# Design review: a minibinder against a BFN domain-containing protein

A methionine at the very start of the chain was the most distinctive residue of the site on this target, a BFN domain-containing protein. It lay against aromatic side chains of the starting design, a helical minibinder of 89 residues.

Target sequence: MQIDQEQDPDYDSVKIDYVGFVDPYAVEGMVVLKSDEGKEFHMRAFSGEVAKHISSFGETHGEAAPSIYKMIEEICEQNELVLVKVKIYESGDVLRANLYFTGKKDLVLRNYRASDAMALGAFYNIPILVRKNLLKESVEAE

Starting binder sequence: MSLEEKAKEVLRQAPNFTEEVMLAIGYYAAKEAKGDLDKFIRLYKKYMKKIKLPPRNIKAIFRFFIREGLAELSEEEFEEELRKRIARQ

Every structure and outcome here reflects a computed view of the interface, and none was measured in a laboratory. Each candidate carried replacements in the template, the best binder up to that point.

## 1. V10F+R56W+N57W

Binder V10 touched target I3, R56 lay against target E73, F123 and Y124, and N57 hydrogen-bonded to the target's L83 backbone. The modelled interaction got weaker.

F10 added target M1 and W57 kept the L83 bond, while W56 bonded to E73 but lost the backbone bonds to F123 and Y124. That loss may have mattered, though no replacement was isolated.

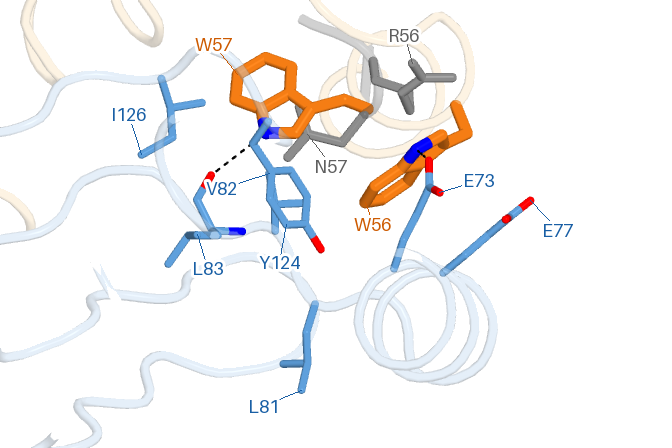
R56W and N57W near target E73, L83 and Y124, with the old binder laid onto the new pose (old side chains gray, new orange, target blue). Here and below, any dashes link polar atoms that lie close in one sampled model; only those that persist from model to model count as bonds in the text.

## 2. F17I+N57I+R67L

In the binder's loops, F17 rested on target I126 and P127 and N57 bonded to target L83; in helix 4, R67 paired with target E80. The modelled interaction became much weaker. No reliable pose emerged, leaving the cause unresolved.

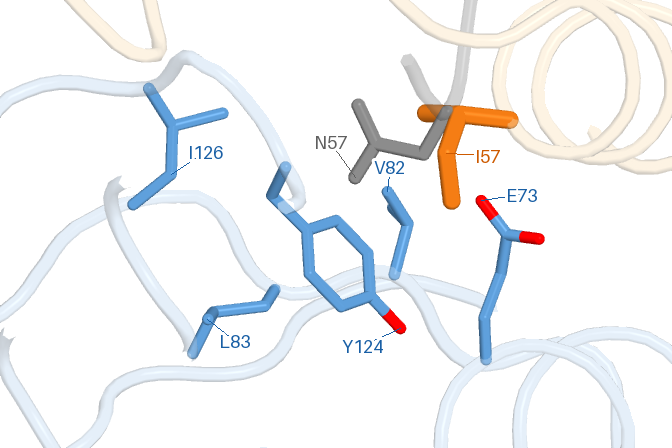
N57I beside target V82, L83 and Y124.

## 3. E19D

E19, in binder helix 2, touched target V84 and formed a salt bridge with target K85. Shortening it greatly weakened the modelled interaction, and the binder's placement became uncertain. Aspartate keeps the charge, so reach probably mattered.

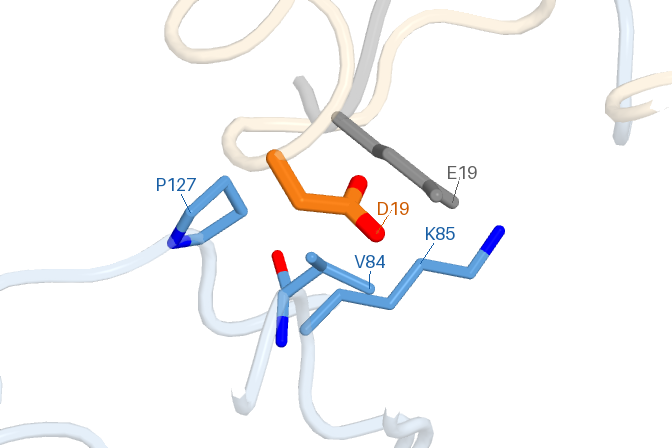
E19D laid onto the template's pose, near target V84 and K85.

## 4. P55H+E79Y+Q89Y

Binder P55 grazed target Y124 to I126, E79 contacted target M1 and Q2, and Q89 met target K85 and Y100. The result was a far weaker modelled interaction, with no dependable structure to show which replacement was responsible.

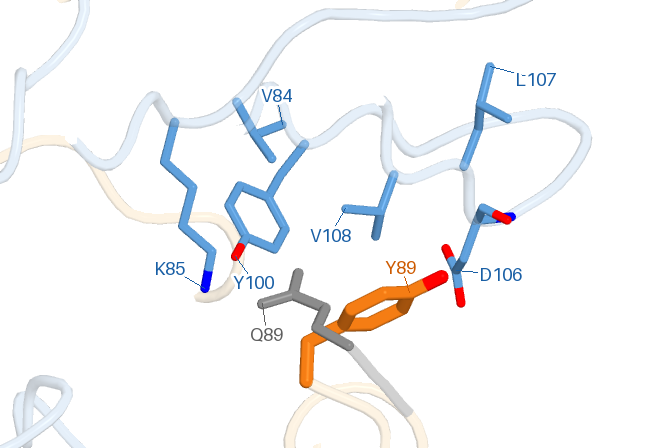
Q89Y near target K85 and Y100.

## 5. V10M+F17Q+E75Y

Binder V10 and F17 made nonpolar contacts, with target I3 and with target I126 and P127 respectively, while E75 skimmed target M1. The modelled interaction weakened sharply and the pose was unresolved. Putting polar glutamine on a nonpolar patch was one possible cause.

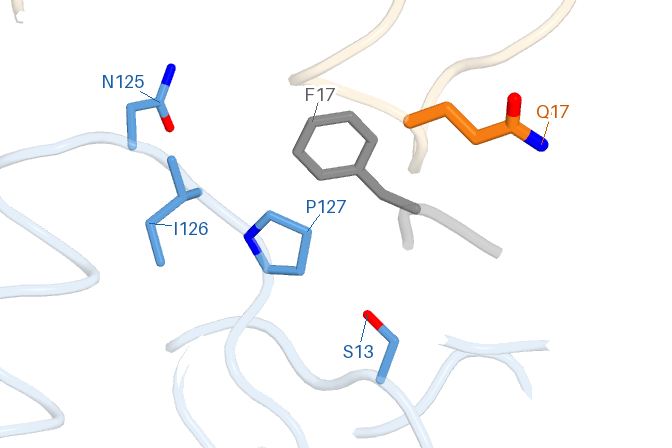
F17Q near target S13, I126 and P127.

## 6. N57Y

Binder N57 sat against target Y124 while bonding to the L83 backbone. With tyrosine there, the modelled interaction was much weaker and no trustworthy pose remained. Bulk alone seemed an unlikely reason, since tryptophan had fitted in candidate 1; tyrosine may have been unable to make the backbone bond.

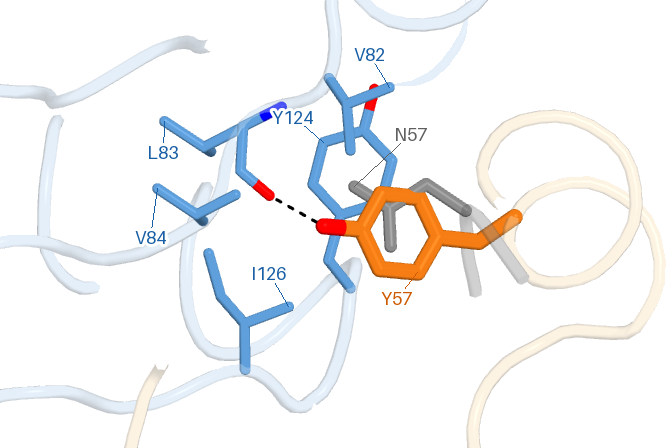
N57Y beside target L83 and Y124.

## 7. A14L+E19W+E20Q

Binder A14 touched target I3, E19 paired with target K85, and E20 lay against target Q7. A large drop in modelled strength followed, without a settled pose. Losing E19 was a plausible cause given candidate 3, although the other replacements may have contributed.

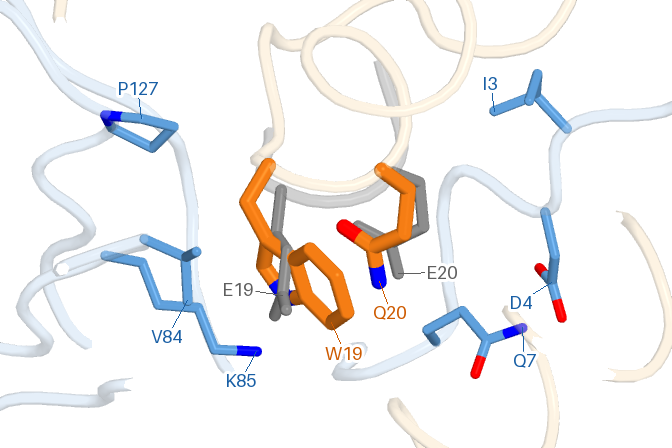
E19W and E20Q laid onto the template's pose, near target Q7, V84 and K85.

## 8. F17Q+R56L+R67K

Binder F17 covered target I126 and P127, R56 lay along target F123 and Y124, and R67 bridged to target E80. The modelled interaction came out far weaker. The binder could not be placed reliably, so contacts offered no explanation.

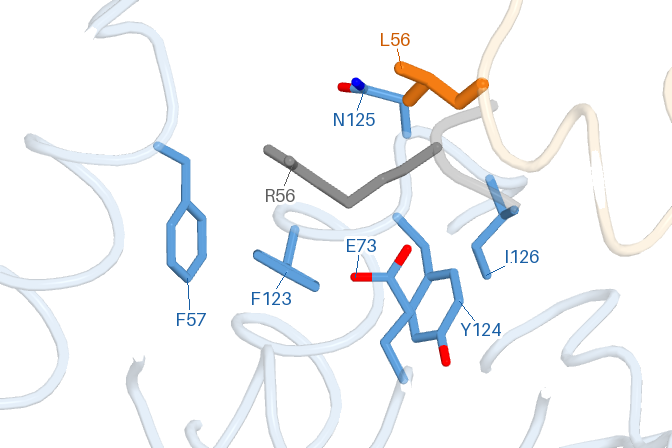
R56L laid onto the template's pose, near target E73, F123 and Y124.

## 9. N57L

Leucine replaced the similarly sized binder asparagine that bonded to target L83. This made the modelled interaction much weaker and left the pose in doubt. Leucine's side chain cannot hydrogen-bond, which again suggested that the L83 backbone needed a polar partner.

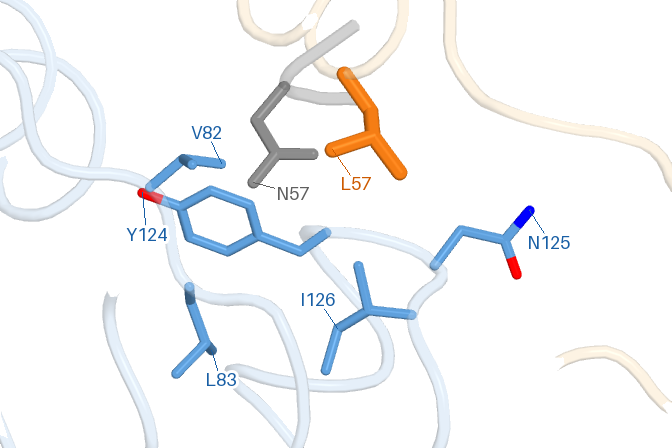
N57L beside target L83, Y124 and I126.

## 10. N16K

N16, in a binder loop, only brushed target Q5, S13 and D36. The modelled interaction got stronger, and N16K was carried forward in the template.

K16 formed salt bridges with target D12 and E37 and a backbone hydrogen bond to Q5. Its longer, positive side chain probably reached an acidic patch that asparagine had left unused.

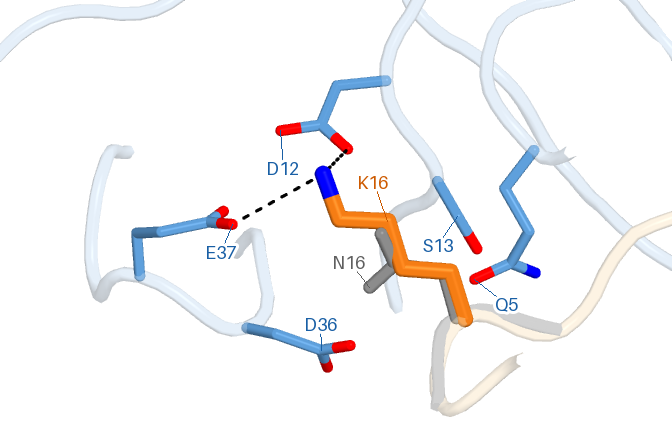
N16K near target Q5, D12 and E37.

## 11. Q13D+A14S+F78W

Binder Q13 bonded to the backbone of target M1 and I3, A14 touched target I3 and Q5, and F78 rested on M1. The modelled interaction was greatly weakened.

W78 stayed on M1, but D13 had no lasting contact and S14 hardly reached I3. A looser hold on the target's N-terminus was the likely reason.

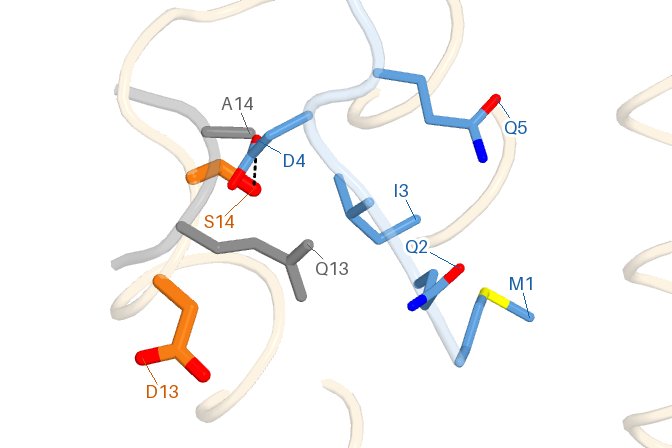
Q13D and A14S near target M1, I3 and Q5.

## 12. R88V

R88, in binder helix 5, formed a salt bridge with target D106. Valine left the modelled interaction far weaker. It found no stable partner, and binder F64 also lost target T102. The missing charge pair probably helped to anchor this end of the helix.

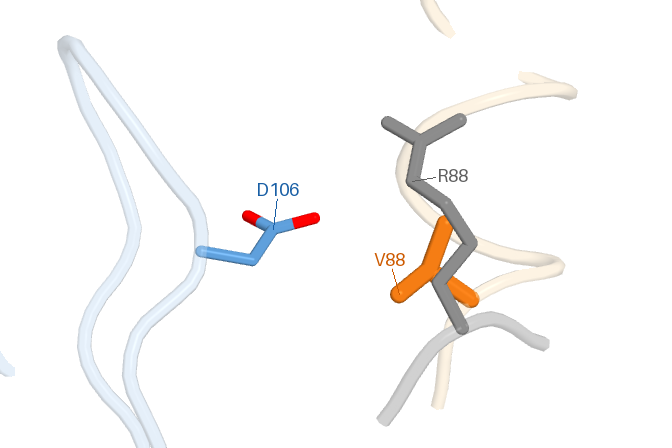
R88V with target D106.

## 13. K52R+L53E+E79R

Binder K52 had no regular partner, its loop neighbour L53 touched target N125, and E79 in helix 5 touched target M1. Together the replacements strengthened the modelled interaction, and all entered the template.

R52 and the E53 backbone hydrogen-bonded to N125, while R79 kept M1 and bonded to the target's Q2 backbone. These bonds may have outweighed packing lost at binder A14 and F17, but individual credit could not be assigned.

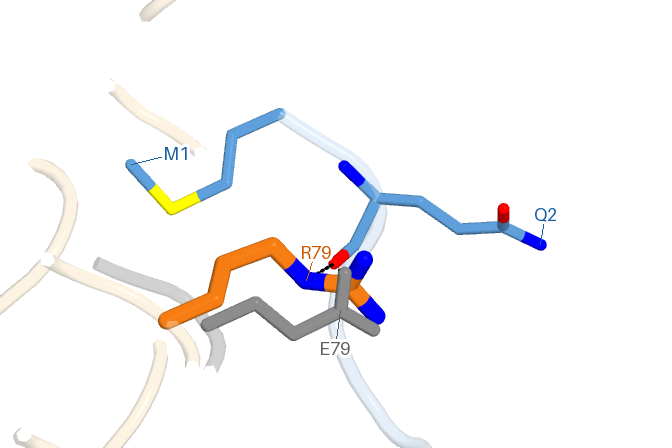
E79R beside target M1 and Q2.

## 14. E75D

In this template, binder E75 in helix 5 lay against target M1. A weaker modelled interaction resulted. D75 scarcely reached the methionine, and binder contacts with target E77 and V82 were also lost; either change could have contributed.

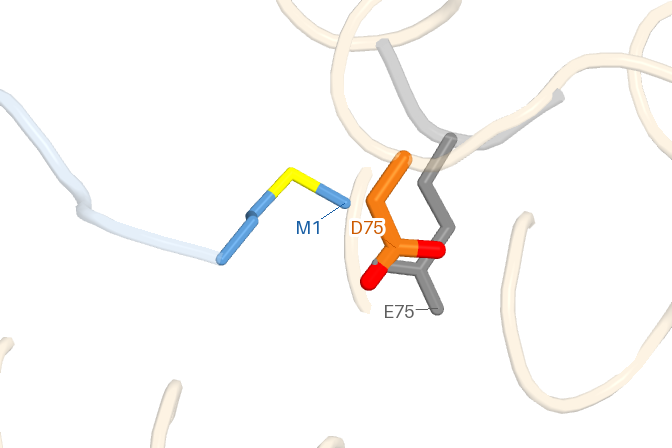
E75D with target M1.

## 15. E81Y

Binder E81, also in helix 5, made no lasting contact with the target. The modelled interaction was essentially unchanged, and the template was kept. Y81 likewise had no partner, which probably explained the lack of effect.

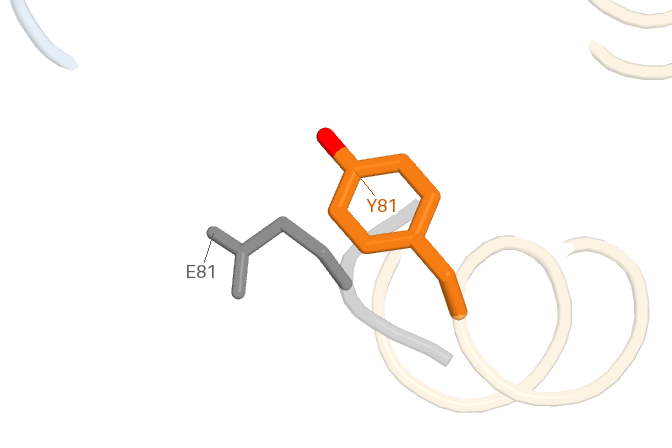
E81Y, with no target residue close enough to draw.

## 16. F17M+N57F+F78W

Binder F17 touched target P127, N57 bonded to target L83, and F78 lay on target M1. The modelled interaction weakened severely, and no credible pose was found. Phenylalanine cannot supply the L83 bond, consistent with earlier candidates, although its effect was not isolated.

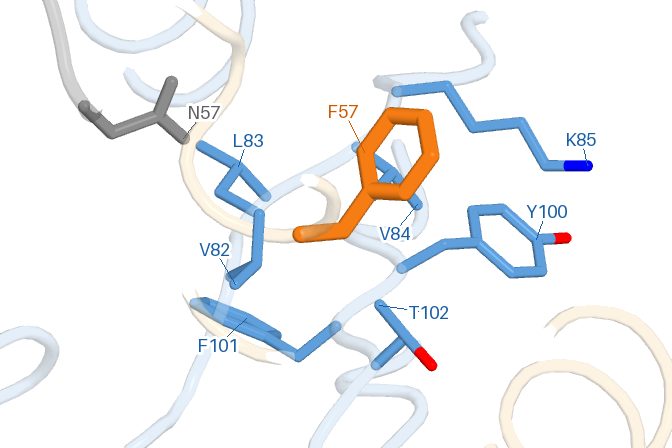
N57F laid onto the template's pose, near target V82, L83 and V84.

## 17. Q13L+R85D+R88H

Binder Q13 now only grazed the target's N-terminus. R85 bonded to target T102 and G103, and both R85 and R88 paired with target D106. The modelled interaction became much weaker.

D85 put a negative charge beside D106, H88 lost the salt bridge, and L13 made no steady contact. Repulsion and lost charge pairing were likely contributors, in line with candidate 12.

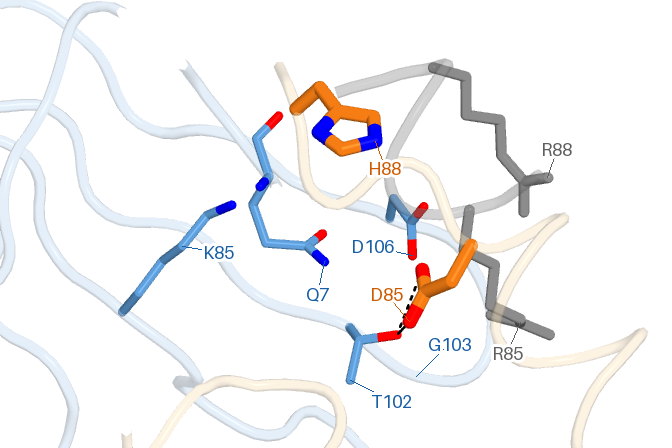
R85D and R88H near target T102, G103 and D106.

## 18. M22L+E75D+E81Y

M22, in binder helix 2, lay on target V84 and I126; E75 touched target M1, and E81 had no partner. The modelled interaction grew stronger, and all three replacements were kept.

L22 settled against target V84 and P127, while D75 and Y81 made little or no contact. On the same template, E75D alone had been unfavorable and E81Y neutral. The gain therefore probably came from branched leucine fitting the nonpolar patch, though M22L was never tried alone.

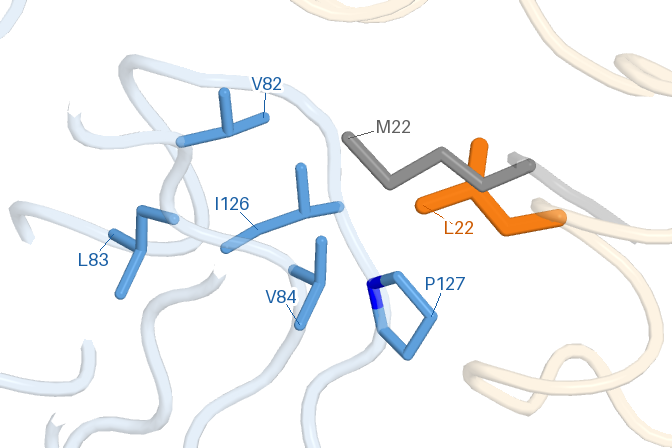
M22L near target V84, I126 and P127.

## The final design and what the target wants

Candidate 18 was the best overall, with a confidently predicted interface and a much stronger modelled interaction than the starting design. It carried N16K+M22L+K52R+L53E+E75D+E79R+E81Y.

Final binder sequence: MSLEEKAKEVLRQAPKFTEEVLLAIGYYAAKEAKGDLDKFIRLYKKYMKKIREPPRNIKAIFRFFIREGLAELSDEEFREYLRKRIARQ

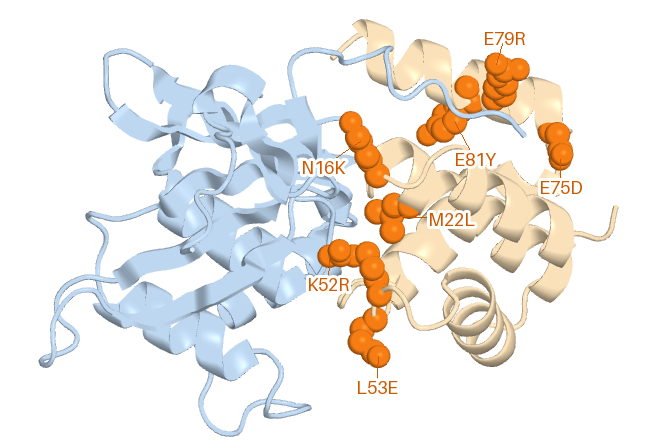
The final complex, with the target pale blue, the binder pale orange and side chains that differ from the start as orange spheres.

The predictions favored long, complementary charged side chains: lysine at binder position 16 for target D12 and E37, glutamate at 19 for target K85, and arginine at 88 for target D106. They also favored asparagine at 57, bonding to the target's L83 backbone. Single replacements supported each of these preferences.

Less directly, the predictions favored nonpolar binder F17 and L22 over the target patch of V84, I126 and P127, and hydrogen bonds from the binder loop spanning R52 to R56 to target Y124 and N125. In the final model, binder Y27, Y28 and F78 surrounded target M1, while binder R63 and R67 paired with target E77 and E80.

The changes to avoid, on these predictions, were shortening binder E19, giving up the hydrogen bond at N57, removing positive charge near target D106, and loosening contact with the target's N-terminus.